Q: The target is molybdopterin adenylyltransferase, with this sequence: MNNTKIGIITVSDRSSRGERDDLSGPEIKKWSEKMNFTVVEEVIIPDEADVIKKTLIELSDKGIDLILTTGGTGFAPRDVTPEATRAVIEREAPGFAEVMRMRSLQITPHAMLSRAVSGIRKNTLIINLPGSPKGARENLEFIESAIPHAVKLLKNEVKDCAEEMKKTHA

The starting minibinder is: MRRYFVVILNLNPSAPDPRRRRALVSVYDEDGDEVASRLAPYRPPTRAGLRAYRRIARRLLAAQ

A: All structures and binding effects here are computed, and none has been tested experimentally.

Q: Would you keep the binder's Ser14Asp variant or drop it?

A: Drop it; predicted binding suffers badly. Ser14, in a loop, hydrogen-bonds to the backbone of target Val39, whereas aspartate only grazes Thr38 and Val39. Its carboxylate probably cannot replace the hydroxyl as a donor.

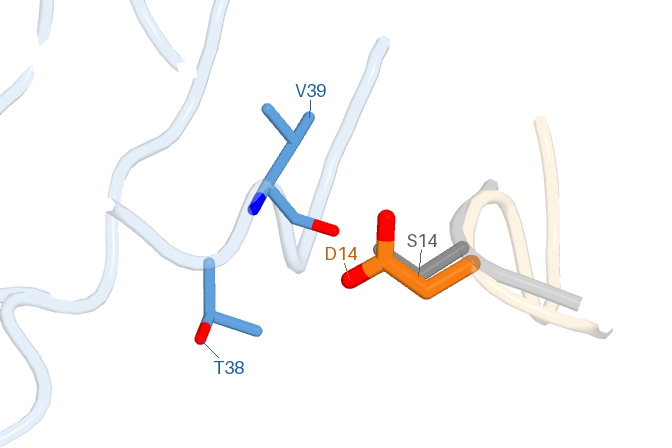
Ser14Asp beside target Thr38 and Val39, with the old side chain gray, the new one orange and target residues blue. Each close-up shows one of several predicted models, with close polar atoms joined by dashes; the text goes by what most predictions agree on, which may be fewer bonds.

Q: Is the Glu30Thr variant worse at binding than the current lead?

A: No, it is predicted to be equivalent. Neither residue makes lasting contact with the target from this loop, so the starting design stays.

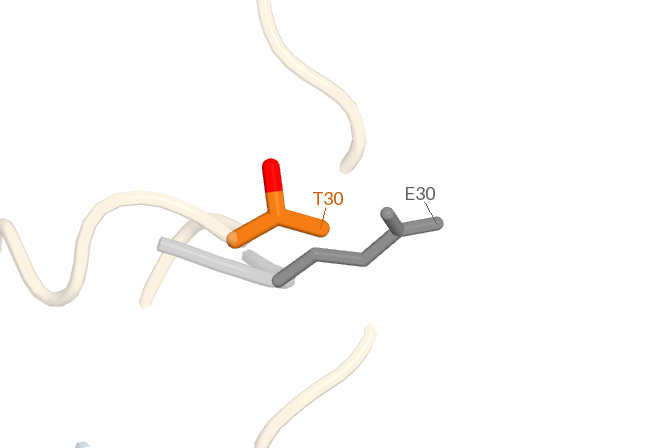
Glu30Thr, with no target residue close enough to show.

Q: What is the expected effect of Asn10Gly?

A: It is expected to diminish binding sharply. Asn10, on the binder's first strand, pairs backbones with target Glu42, and its side chain also touches and hydrogen-bonds to that residue. With glycine, no reliable bound arrangement emerges. Lost contact and added flexibility may both undermine the pairing.

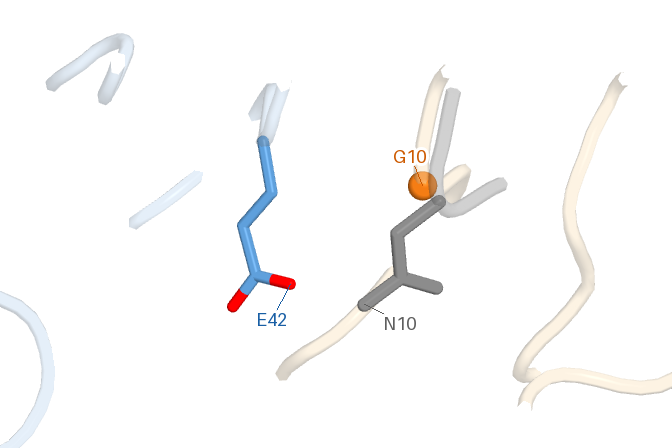
Asn10Gly beside target Glu42.

Q: Would you keep Asn10Arg?

A: Yes; modeled binding improves, making this the current lead. Arginine preserves the backbone pairing and packing with target Glu42 and adds a salt bridge to it. Binder Phe5, Leu9 and Leu11 gain contacts too, although Ser14 loses its hydrogen bond, so charge need not be the explanation.

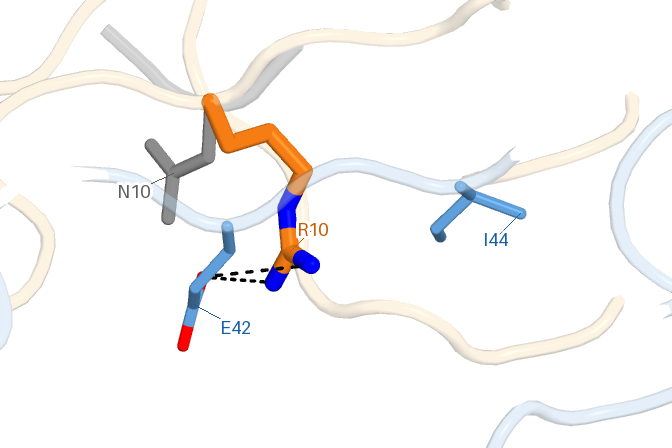
Asn10Arg near target Glu42 and Ile44.

Q: Does Arg54Ala bind worse than the current lead?

A: No, it is predicted to bind better and is carried forward. This helix residue gives up a hydrogen bond to the backbone of target Arg17 but still rests against that residue, while binder Ile8 gains contact with target Ser16. Removing a bulky positive group beside another arginine plausibly eases the fit.

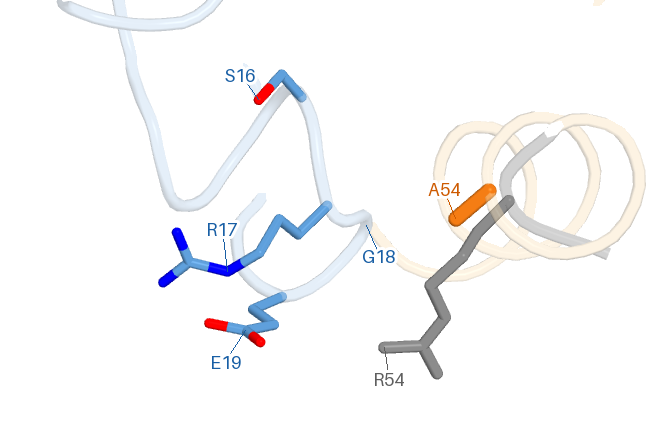
Arg54Ala near target Ser16, Arg17, Gly18 and Glu19.

Q: What should Arg47Met do to binding?

A: It is expected to have no real effect, so the lead stands. Both helix residues lie against target Glu19 and hydrogen-bond through their backbone to Asp21; methionine also touches Arg20. The positive charge seems dispensable.

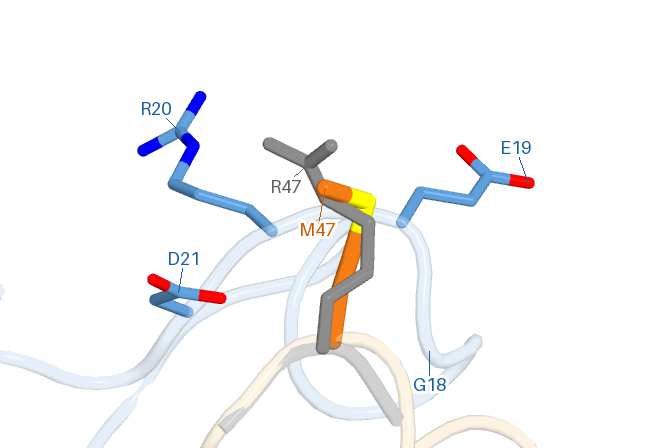
Arg47Met near target Gly18, Glu19, Arg20 and Asp21.

Q: Keep or drop Pro13Ala?

A: Drop it; computed binding suffers. The loop proline nestles against target Val39, Val40 and Glu42, with a backbone hydrogen bond to Lys29. Alanine keeps only the Val39 and Glu42 contacts. The binder also shifts, breaking its Arg3 salt bridge to target Glu48, which suggests that the rigid ring helps position it.

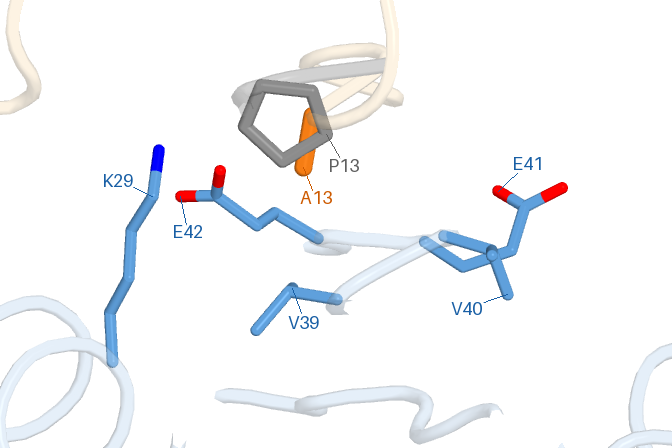
Pro13Ala near target Lys29, Val39, Val40, Glu41 and Glu42.

Q: Is Arg3Asp worse than the current lead?

A: Yes, it is predicted to be worse. Arg3, in the opening loop, forms a salt bridge with target Glu48, while aspartate finds no stable partner. That attraction apparently outweighs any repulsion from nearby target Arg78.

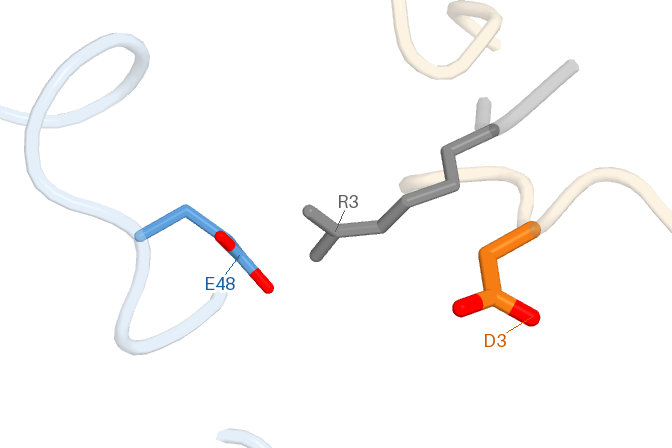
Arg3Asp near target Glu48.

Q: What effect is expected from Leu9Arg?

A: It should enhance binding, according to the model, and becomes the current lead. On the first strand, leucine merely touches target Glu41; arginine forms a salt bridge with it and lies against Val43. These gains seem to outweigh the nearby positive charge of target Lys62 and the loss of binder Pro13's hydrogen bond.

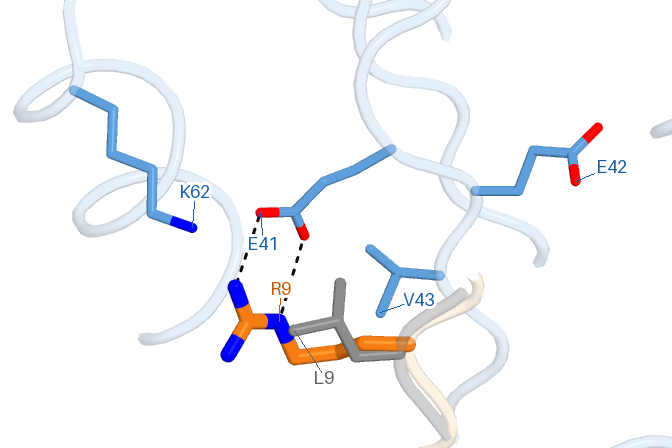
Leu9Arg near target Glu41, Glu42, Val43 and Lys62.

Q: Would you keep Pro45Lys?

A: Either way; predicted binding hardly shifts, so proline stays. Both loop residues pair backbones with target Asp22. Lysine trades contact with target Pro26 for Ile44 and adds salt bridges to Asp22 and Glu42, but binder Tyr42 loses its hydrogen bond to target Glu42. The changes may cancel out.

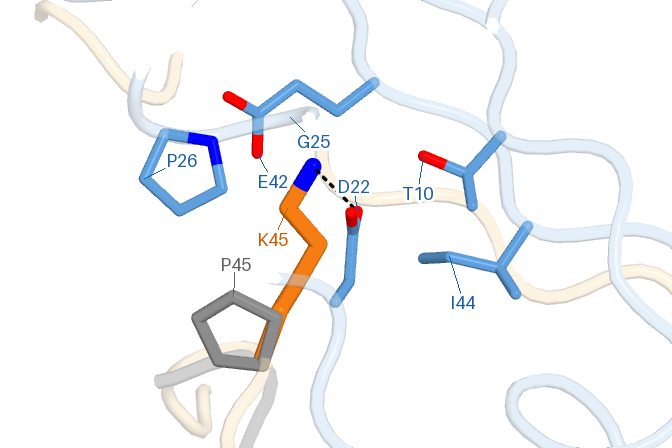
Pro45Lys near target Asp22, Pro26, Glu42 and Ile44.

Q: Is Arg9Trp a worse binder than the current lead?

A: Yes, in the predictions it is. Tryptophan retains contact with target Val43 and reaches Thr55 and Glu58, but forfeits the Glu41 salt bridge. Extra bulk apparently cannot replace the matching charge.

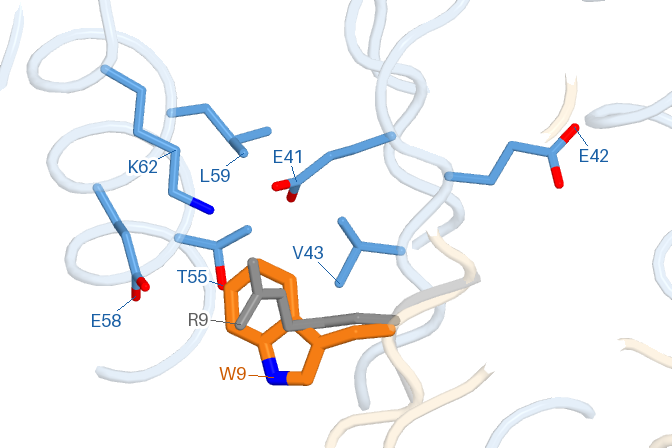
Arg9Trp near target Glu41, Val43, Thr55, Glu58 and Lys62.

Q: How is Arg51Gln expected to affect binding?

A: No appreciable effect is expected, and it is not adopted. From the helix, arginine skims target Gly18; glutamine sits more snugly against it, while binder Arg47 loses contact with target Arg20. Position 51 looks tolerant.

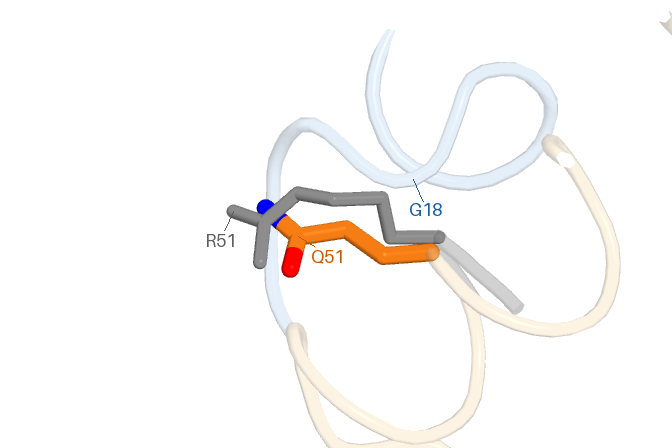
Arg51Gln beside target Gly18.

Q: Should Arg10Leu be kept or dropped?

A: Either way; modeled binding is about the same, and arginine stays. Leucine loses the salt bridge to target Glu42 but keeps the backbone pairing and packs against both Glu42 and Ile44. Together with the asparagine and glycine results, this suggests that a substantial side chain on a well-paired strand matters more here than charge.

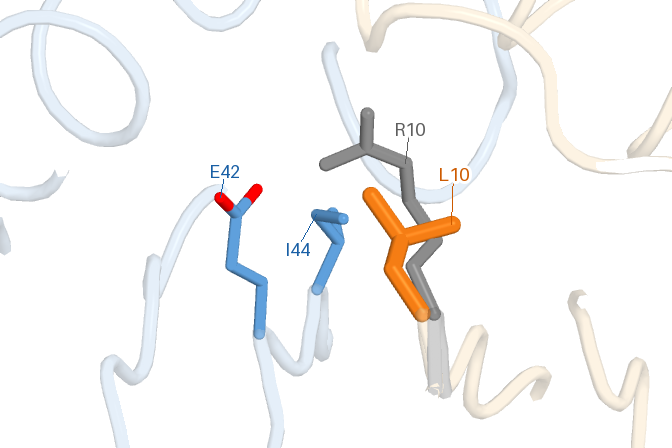
Arg10Leu near target Glu42 and Ile44.

Q: Does Gly32Asp fall behind the current lead?

A: No, it is predicted to be equivalent, so glycine stays. The loop glycine brushes target Lys54. Aspartate makes fuller contact, but no salt bridge appears despite the opposite charges.

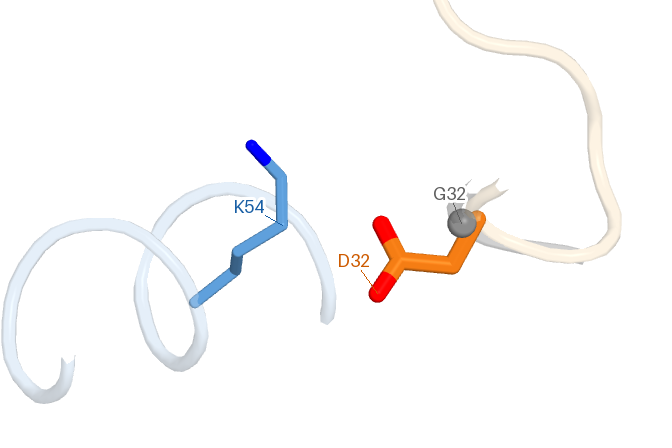
Gly32Asp beside target Lys54.

Q: What is the expected effect of Arg9Asp?

A: It is expected to weaken binding greatly, and the variant has no dependable placement on the target. Arginine pairs with target Glu41 and reaches Val43; a short, negative side chain would probably repel the first and miss the second.

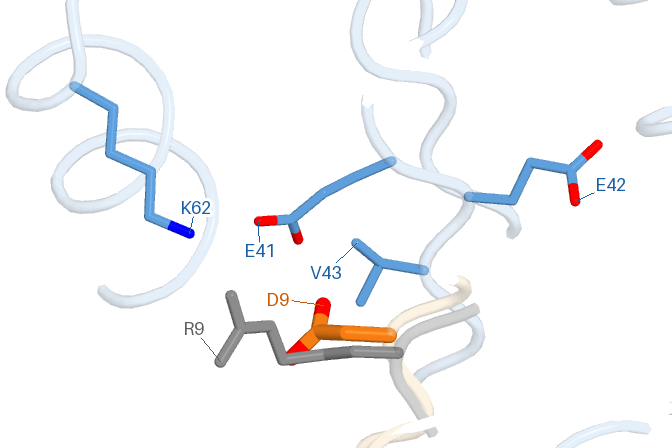
Arg9Asp laid onto the earlier design's pose, near target Glu41, Glu42, Val43 and Lys62.

Q: Would you keep Val6Glu?

A: No; predicted binding suffers. This first-strand valine lightly touches target Ser16, Ile44, Ile45 and Pro46, and glutamate does the same while also grazing Arg17. The contacts do not explain the decline.

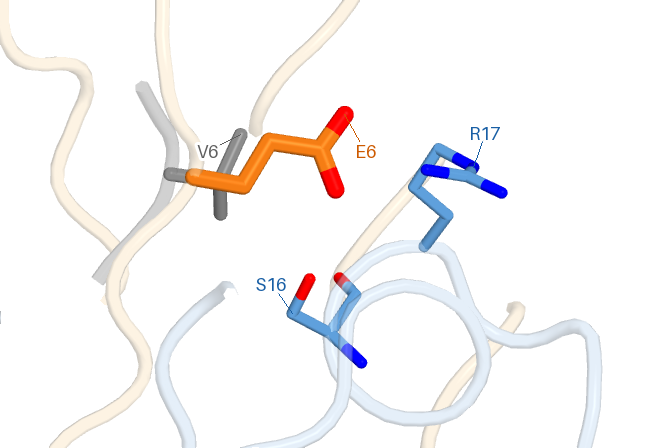
Val6Glu near target Ser16 and Arg17.

Q: Which design is best overall?

A: The one carrying Leu9Arg, Asn10Arg and Arg54Ala, predicted to bind far better than the start, with a confidently modeled interface: MRRYFVVIRRLNPSAPDPRRRRALVSVYDEDGDEVASRLAPYRPPTRAGLRAYARIARRLLAAQ

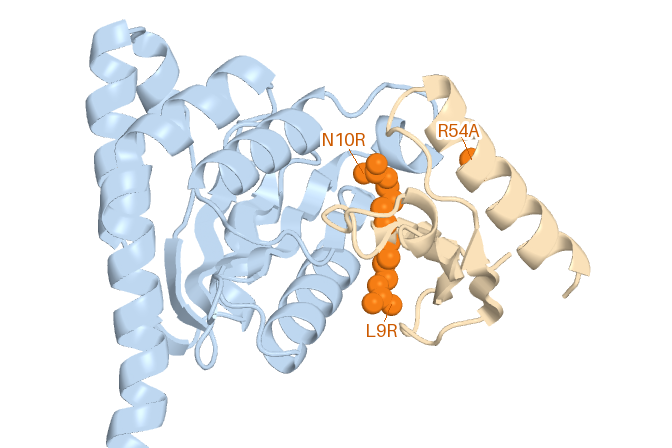
The final complex, with the target pale blue, the binder pale orange and side chains that differ from the start as orange spheres.

Q: What does this target want from a binder?

A: The predictions favor a strand paired along the target's own, with binder Ile8, Arg10 and Asn12 making backbone hydrogen bonds to target Ile44, Glu42 and Val40. They favor positive side chains at binder positions 9 and 3, facing target Glu41 and Glu48, and either arginine or leucine at 10. In the loop after the strand, they prefer rigid proline at 13 and serine's hydroxyl at 14, both beside target Val39. On the helix, small alanine at 54 suits target Arg17 better than another arginine.

Binder positions 30, 32, 45, 47 and 51 tolerate the replacements tried, without predicted gain. The models argue against acidic residues at 3, 6, 9 and 14, tryptophan at 9, glycine at 10 and alanine at 13.